# A nanobody against a peptidyl-prolyl cis-trans isomerase

The starting design is a nanobody that sits against a eukaryotic peptidyl-prolyl cis-trans isomerase, mainly through its CDR3 loop.

Target: MSQVRASHLLIKHRGSRRPASRLSDNITRSKEEAIEILLGLRAKIVAGEARFEDLSVQYSDCSSGSRGGDLGPFGRGMMQKPFEDATYALQVGELSGVVDTDSGVHVILRTA

Starting design: EVQLVESGGGLVQAGGSLRLSCVASGIIVDIDDTAWYRQPPGNERDWVATIYKRTINYADSVKGRFTVSRDNAKNTLYLQMNSLEPEDTATYYCWDYDEFIWGQGTLVTVSS

Computed backbone of the complex, before any changes:
């Protein structure tokens, strides 16, 4: 019964299930490089140097990036399991560490 | 940008059949991690069936009556609905677990 709401920022890599995005027709970076990119962006968010939403617009390999990363509300069963588990473990307003799914690597911001 | 477009809905009498289609467009999408959901009037979306890495699972309420199939060459997921009941009346959506998107939905109305 409990839904959550979250935004995410996705960095794809060559091992992603679908290594293309709105930003690139062919994503060639390694997973390790994707994690380094993601951690750099996360650090800017944590330091207050950039807004999550703005970095999502600029860098996210998900379609939601054009909407600041917002995925809207969802319940259990709707997302890939690692993504779901990470989101439900967050408190509202909390930013995740690196979350690894078949889509790529994510940082998740729980918004409700 | 990838989109999902559902079609094939309509009005059918109880006991009848319909076949729904979900066509992916935009970035080439492999219909491996896709689900059917439905939203009855005035209710939340309910899970119907999932195809994930060649495994197909069904909600108990549709098991034996509904069949999922796919045609990856056409980027299309199908839902064959047999022995329809008035309780199957809903807007039917497909969901892509990898791109985090819904289609626009297709309305199925089952009359007595």
């Amino acid at each position: 019964m409990s839904q959550v709401r979250a935004s995410h920022l996705l960095i794809k890599h060559r091992g992603s299930r679908r290594p293309a995005s709105r930003l690139s027709d062919n994503i060639t970076r390694s997973k390790e490089e994707a994690i380094e990119i993601l951690l750099g962006l996360r650090a800017k968010i944590v330091a207050g140097e950039a807004r999550f939403e703005d970095l999502s617009v600029q860098y996210s390999d998900c379609s939601s990036g054009s909407r600041g990363g917002d995925l809207g509300p969802f319940g259990r069963g709707m997302m890939q399991k690692p993504f779901e588990d990470a989101t439900y473990a967050l408190q509202v307003g909390e930013l995740s560490g690196v979350v690894d799914t078949d889509s790529g690597v994510h940082v998740i911001l729980r918004t409700a | 940008e990838v989109q999902l477009v559902e079609s094939g809905g309509g009005l059918v009498q109880a006991g009848g059949s319909l076949r729904l289609s979900c066509v992916a467009s935009g970035i080439i999408v492999d219909i491996d991690d896709t689900a059917w959901y439905r939203q009855p009037p005035g209710n939340e979306r309910d899970w119907v069936a999932t195809i994930y890495k060649r495994t197909i699972n069904y909600a108990d309420s549709v098991k034996g009556r509904f069949t999922v199939s796919r045609d990856n060459a056409k980027n299309t997921l199908y839902l064959q609905m047999n022995s329809l009941e008035p309780e199957d009346t809903a807007t039917y959506y497909c969901w892509d677990y990898d791109e985090f998107i819904w289609g626009q939905g297709t309305l199925v109305t089952v009359s007595s």

Numbering runs sequentially along each chain, not by an antibody scheme. Binder Phe100 nestles among target His8, Cys62, Leu71, Met79, Phe83 and His106. Other binder aromatics gather around target Met78, while acidic side chains meet target Lys12, Arg17 and Arg18.

Every structure and effect on binding here comes from computation, not experiment. Each design is made from, and compared with, the reference: the best design so far.

## The CDR loops and the target's arginines

Would a design with Ile27→Lys, Tyr52→Ile and Asp98→Gly outcompete the starting reference?

Result: No, it is predicted to lose badly. In the reference, binder Ile27 touches target Ala20, Tyr52 hydrogen-bonds to target Asp102, and Asp98 pairs with target Arg18. The variant cannot be placed reliably, so the fate of these contacts is unknown.

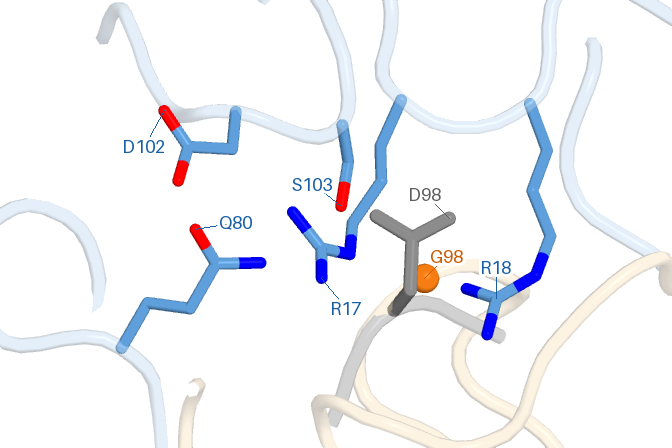
Asp98→Gly, with the old side chain gray, the new residue orange, and target residues including Arg17, Arg18 and Ser103 blue. Dashes in these pictures mark polar contacts in a single prediction; the text follows the consensus of the predictions, so the two can differ.

Is a design with Ile31→Asp, Trp95→Phe and Asp96→Gln worse at binding than the reference?

Result: Yes, it is computed to be far worse. No dependable pose emerges. Phenylalanine lacks the ring NH with which tryptophan can bond to target Met78's backbone, and glutamine lacks the charge that pairs with target Arg18, so either may contribute.

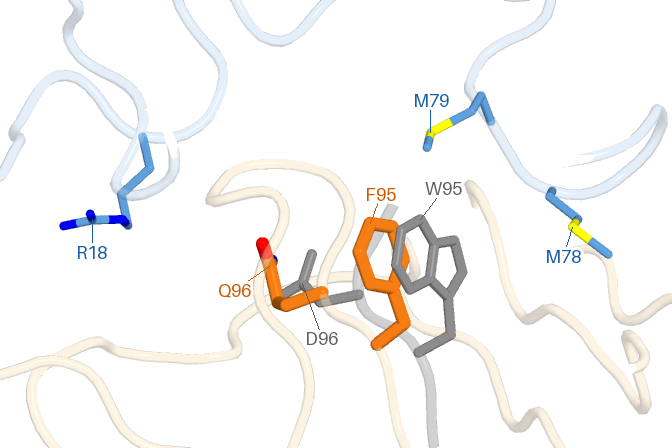
Trp95→Phe and Asp96→Gln beside target Arg18, Met78 and Met79.

Do Lys53→Arg and Tyr97→Phe improve affinity?

Result: No, predicted affinity drops. Binder Arg53 keeps the salt bridge to target Asp102 but lies near the like-charged target Arg17. Binder Phe97 rests on target Gln80, giving up the hydrogen bond to target Gly77 and contact with Met78 and Met79.

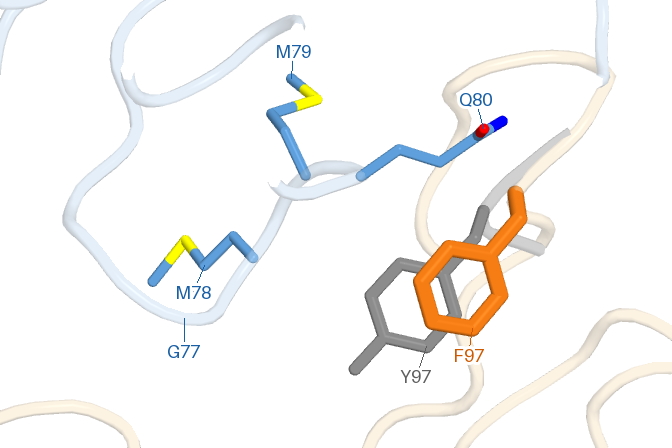
Tyr97→Phe beside target Gly77, Met78, Met79 and Gln80.

Do Val29→Ser and Asp98→Trp give better affinity than the reference has?

Result: Yes, modelled affinity is better, and both substitutions enter the reference. Binder Trp98 lies against target Arg17, Arg18, Gln80 and Asp102, keeping the backbone hydrogen bond to Ser103. Its broad ring may outweigh the losses, which include salt bridges from binder positions 33 and 98 and Val29's contact with target Arg18.

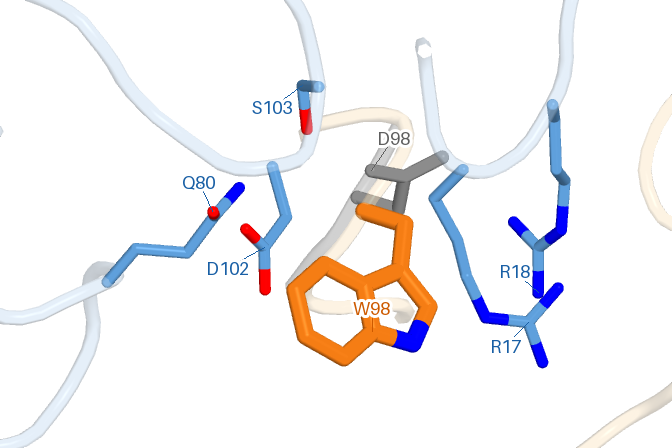
Asp98→Trp among target Arg17, Arg18, Gln80, Asp102 and Ser103.

Would a design with Ile27→Val and Ile28→Phe outcompete the reference?

Result: Yes, it is expected to, and it becomes the reference. Binder Val27 still touches target Ala20. Where Ile28 meets only target Arg18, Phe28 also covers target Pro19 and Ala20 and adds a backbone hydrogen bond to Arg18, a plausible source of the gain. Binder Asp33 regains its salt bridge to target Arg17.

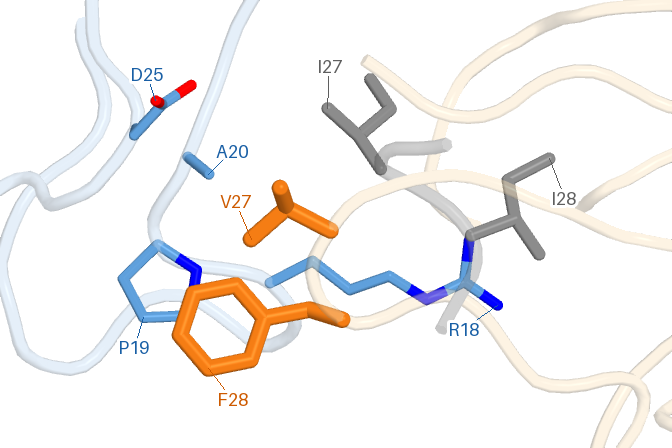
Ile28→Phe and Ile27→Val near target Arg18, Pro19 and Ala20, with the old binder overlaid on the new pose.

## CDR3 and the target's methionines

Is a design with Trp95→Ile and Tyr97→Leu worse at binding?

Result: Yes, far worse by prediction. Binder Ile95 loses tryptophan's hold on target Met78 and Met79, while Leu97 trades a backbone bond to target Gln80 for contact with Met78. The binder shifts, and CDR1 loses contact with target Pro19 and Ala20.

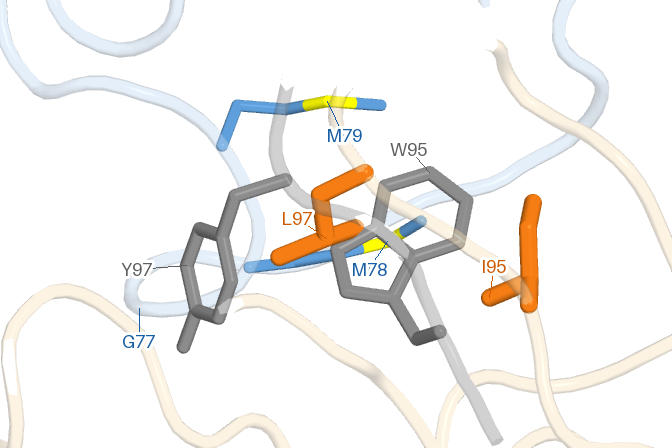
Tyr97→Leu and Trp95→Ile beside target Gly77, Met78 and Met79.

Can Phe28→Ile, Tyr97→Met and Glu99→Leu improve affinity?

Result: No, computed affinity falls sharply. The variant has no trustworthy placement. Removing binder Glu99's charge, which pairs with target Lys12 and Arg18, may hurt, as may removing the ring at binder position 28.

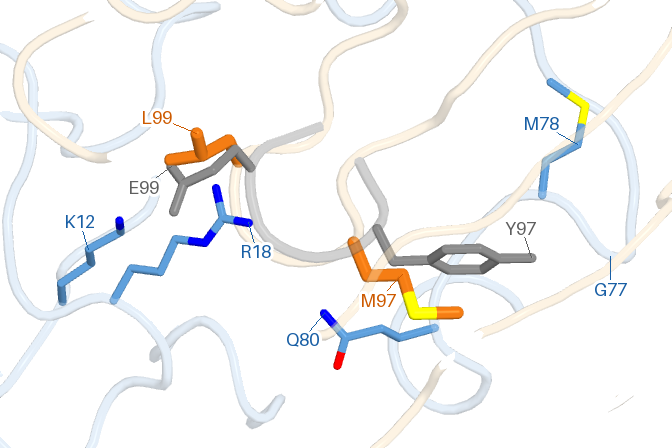
Tyr97→Met and Glu99→Leu near target Lys12, Arg18 and Gln80.

Do Phe28→Ile, Tyr97→Phe and Trp98→Asp give better affinity than the reference has?

Result: No, predicted affinity is much poorer. Binder Ile28 no longer reaches target Pro19 or Ala20, and Asp98 hydrogen-bonds to target Gln80 and Ser103 but leaves Asp102. Binder Phe97 gains contact with target Met78 and Met79, apparently too little to compensate.

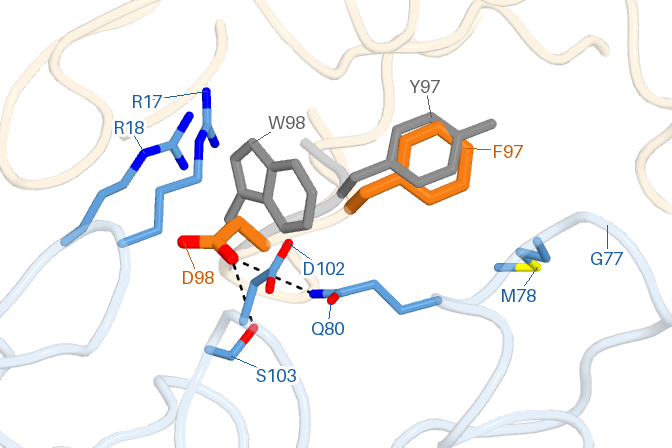
Trp98→Asp and Tyr97→Phe near target Arg17, Arg18, Met78 and Gln80.

Would a design with Asp96→Glu and Tyr97→His outcompete the reference?

Result: No, it is expected to lose. Binder Glu96 keeps the salt bridge to target Arg18, and His97 keeps the backbone bond to target Gln80 while touching Met79. The cost may lie elsewhere, as binder Phe28 slips off target Pro19 and Ala20.

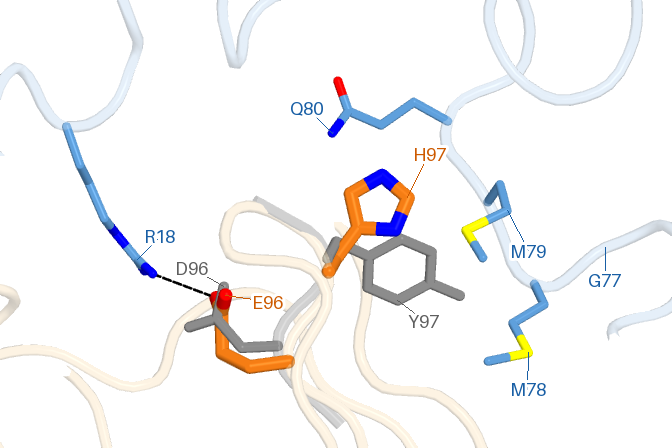
Tyr97→His and Asp96→Glu near target Arg18, Met79 and Gln80.

Is a design with Val27→Phe, Asp33→Glu and Trp95→Tyr worse at binding?

Result: Yes, it is modelled as much worse. Binder Phe27 adds contact with target Ser21, but Glu33 loses the salt bridge to target Arg17. Binder Tyr95 retains target Met79 while losing both packing and hydrogen bonding with Met78.

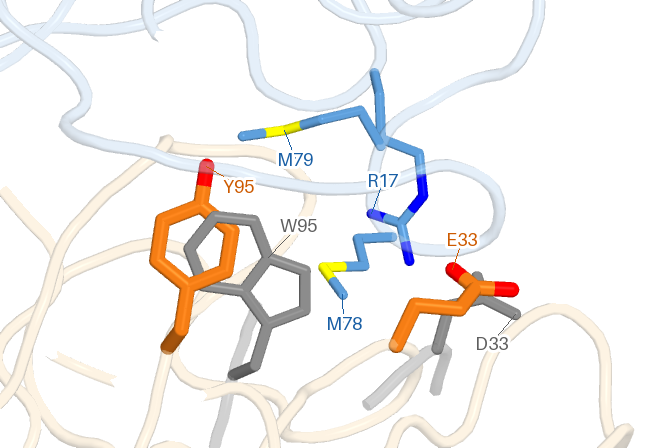
Trp95→Tyr and Asp33→Glu beside target Arg17, Met78 and Met79.

## The binder's acidic side chains

Do Asp33→Val and Trp98→Asn improve affinity?

Result: No, predicted affinity drops steeply. Binder Val33 cannot pair with target Arg17. Binder Asn98 keeps target Arg17 and the backbone bond to Ser103, but no longer covers Arg18, Gln80 or Asp102. Lost charge and lost surface may both matter.

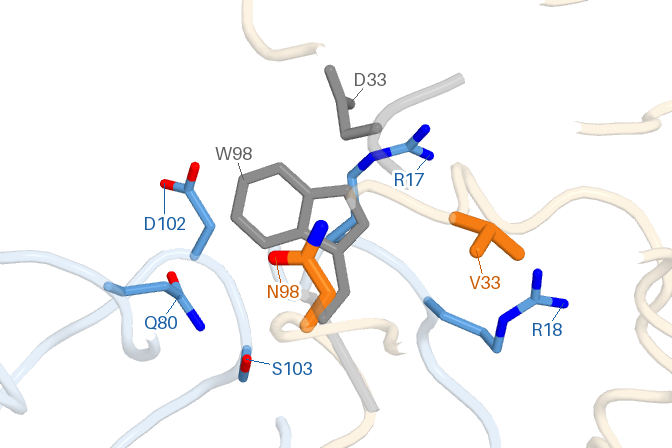
Trp98→Asn and Asp33→Val near target Arg17, Arg18 and Ser103.

Do Val27→Thr, Tyr97→Phe and Glu99→Pro give better affinity than the reference has?

Result: No, computed affinity is far poorer. The pose is too uncertain to read. Proline removes the charge that meets target Lys12 and Arg18, and it might also distort CDR3.

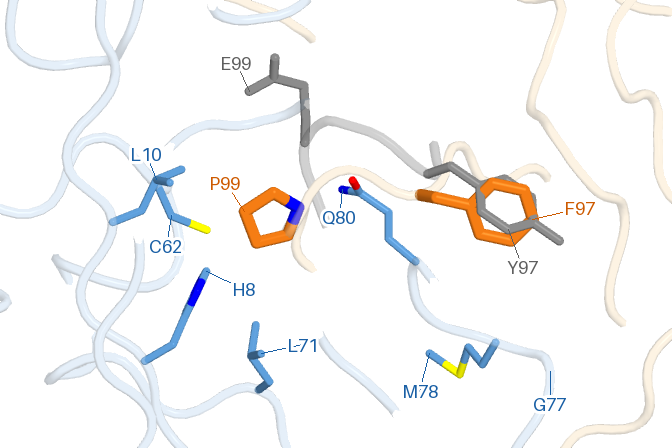
Glu99→Pro and Tyr97→Phe overlaid on the earlier design's pose, near target His8, Met78 and Gln80.

Would a design with Phe28→Trp, Asp96→Gln and Trp98→Asp outcompete the reference?

Result: No, it is predicted to fall far behind. All three original residues contact target Arg18, so the fit there may suffer, but no reliable structure shows what replaces it.

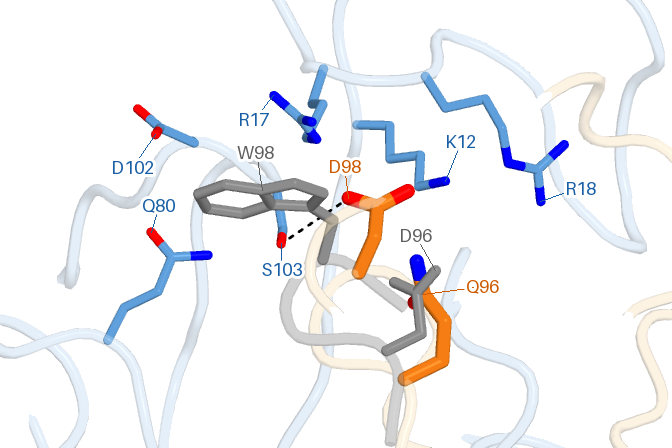
Trp98→Asp and Asp96→Gln near target Lys12, Arg17 and Arg18.

Is a design with Asp33→Asn, Asp96→Arg and Tyr97→Phe worse at binding?

Result: Yes, it is expected to be far worse. Its placement is unresolved. Neutralizing the partner of target Arg17 and putting a positive charge beside target Arg18 plausibly replaces attraction with repulsion.

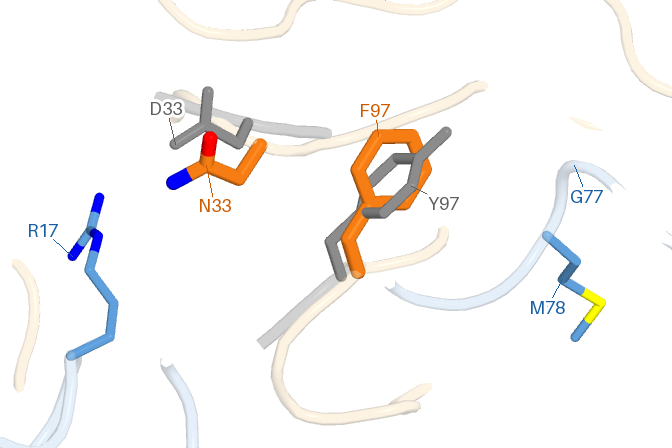
Tyr97→Phe and Asp33→Asn overlaid on the earlier design's pose, near target Arg17, Gly77 and Met78.

## CDR3 from position 95 to 101

Can Tyr97→Ile, Trp98→Ile and Ile101→Leu improve affinity?

Result: Yes, predicted affinity improves, and all three enter the reference. Binder Ile97 and Ile98 preserve the backbone bonds to target Gln80 and Ser103. Ile98 rests against target Arg17, Arg18 and now Ser103, leaving Gln80 and Asp102, while binder position 101 still only grazes target Ser63. These contacts do not explain the gain.

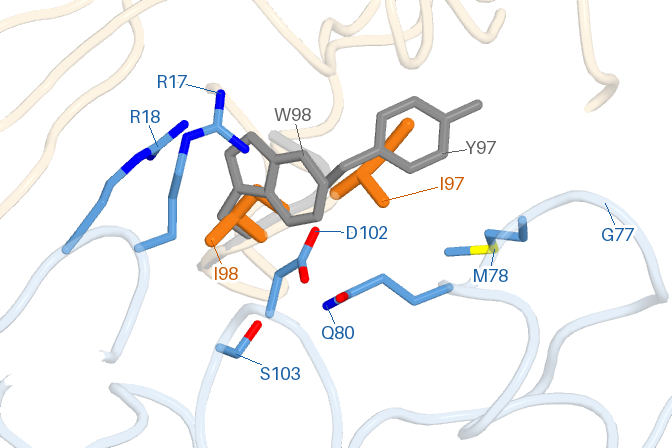
Trp98→Ile and Tyr97→Ile near target Arg17, Arg18, Gln80 and Ser103.

Do Trp95→Val and Ile98→Tyr give better affinity than the reference has?

Result: No, modelled affinity is much poorer. Binder Val95 loses target Met78 and Met79, and Tyr98 loses the backbone bond to target Ser103. The pose moves, breaking salt bridges from binder Asp30 and Asp33.

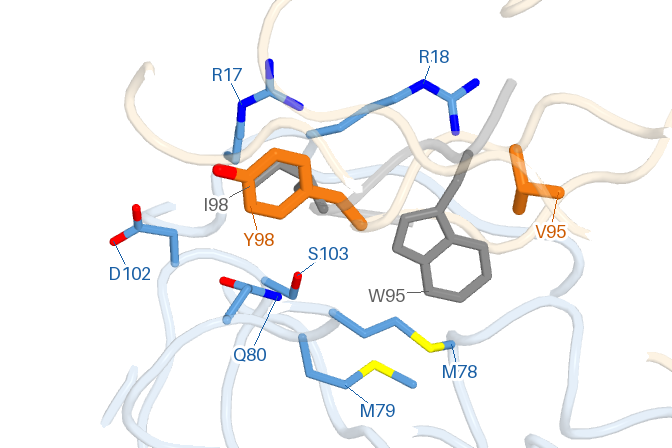
Ile98→Tyr and Trp95→Val near target Arg17, Met78, Met79 and Ser103.

Would a design with Phe28→Tyr, Asp96→Ser and Leu101→His outcompete the reference?

Result: Plausibly not; they are predicted to be about evenly matched, and the reference stays. Binder Tyr28 covers the same residues as phenylalanine. Binder Ser96 loses the salt bridge to target Arg18, while His101 gains a hydrogen bond to target Ser63, so the effects may cancel.

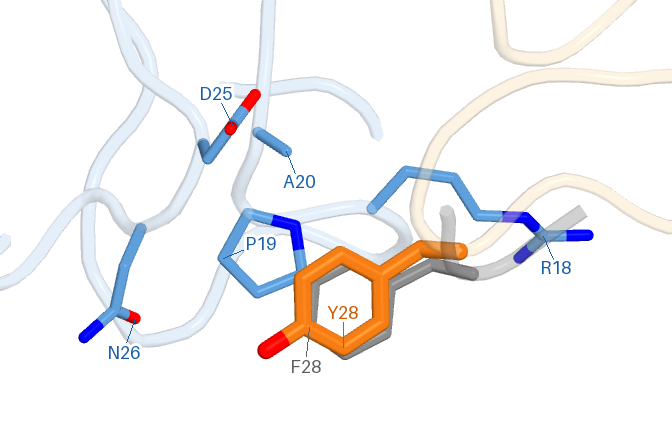
Phe28→Tyr beside target Arg18, Pro19 and Ala20.

## The whole interface

The best design carries Ile27→Val, Ile28→Phe, Val29→Ser, Tyr97→Ile, Asp98→Ile and Ile101→Leu, and is predicted to bind far better than the start.

Final design: EVQLVESGGGLVQAGGSLRLSCVASGVFSDIDDTAWYRQPPGNERDWVATIYKRTINYADSVKGRFTVSRDNAKNTLYLQMNSLEPEDTATYYCWDIIEFLWGQGTLVTVSS

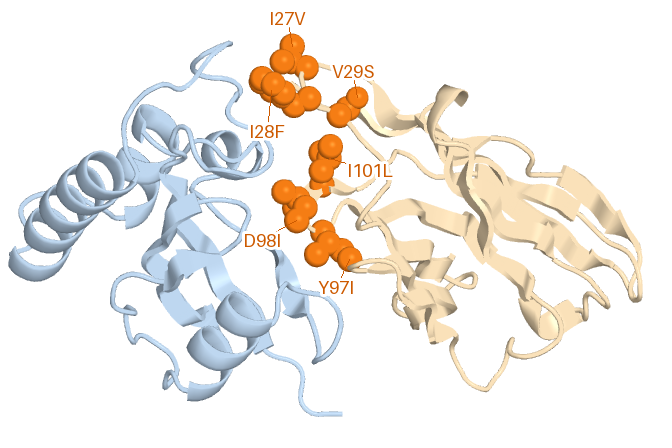
The final complex, with the target pale blue, the binder pale orange, and side chains that differ from the start as orange spheres.

What does this target want? Substitutions come in groups, so individual preferences are inferences. The predictions favor tryptophan at binder position 95, covering target Met78 and Met79 and bonding to Met78's backbone; every design replacing it fares far worse. Binder Phe100 fills a largely hydrophobic pocket, and Tyr37 and Trp102 touch target Met78, though none of these is varied.

Along target Arg18 to Ala20, the predictions favor phenylalanine, or perhaps tyrosine, at binder position 28. Binder positions 97 and 98 hydrogen-bond through their backbones and do well with isoleucine together. Acidic binder residues at 30, 32, 33 and 99 complement target Lys12, Arg17 and Arg18, while binder Asp96 appears more negotiable.

The changes to avoid are shrinking binder Trp95, replacing Asp33 or Glu99, putting a small polar residue or glycine at 98, and adding positive charge near the target's arginines.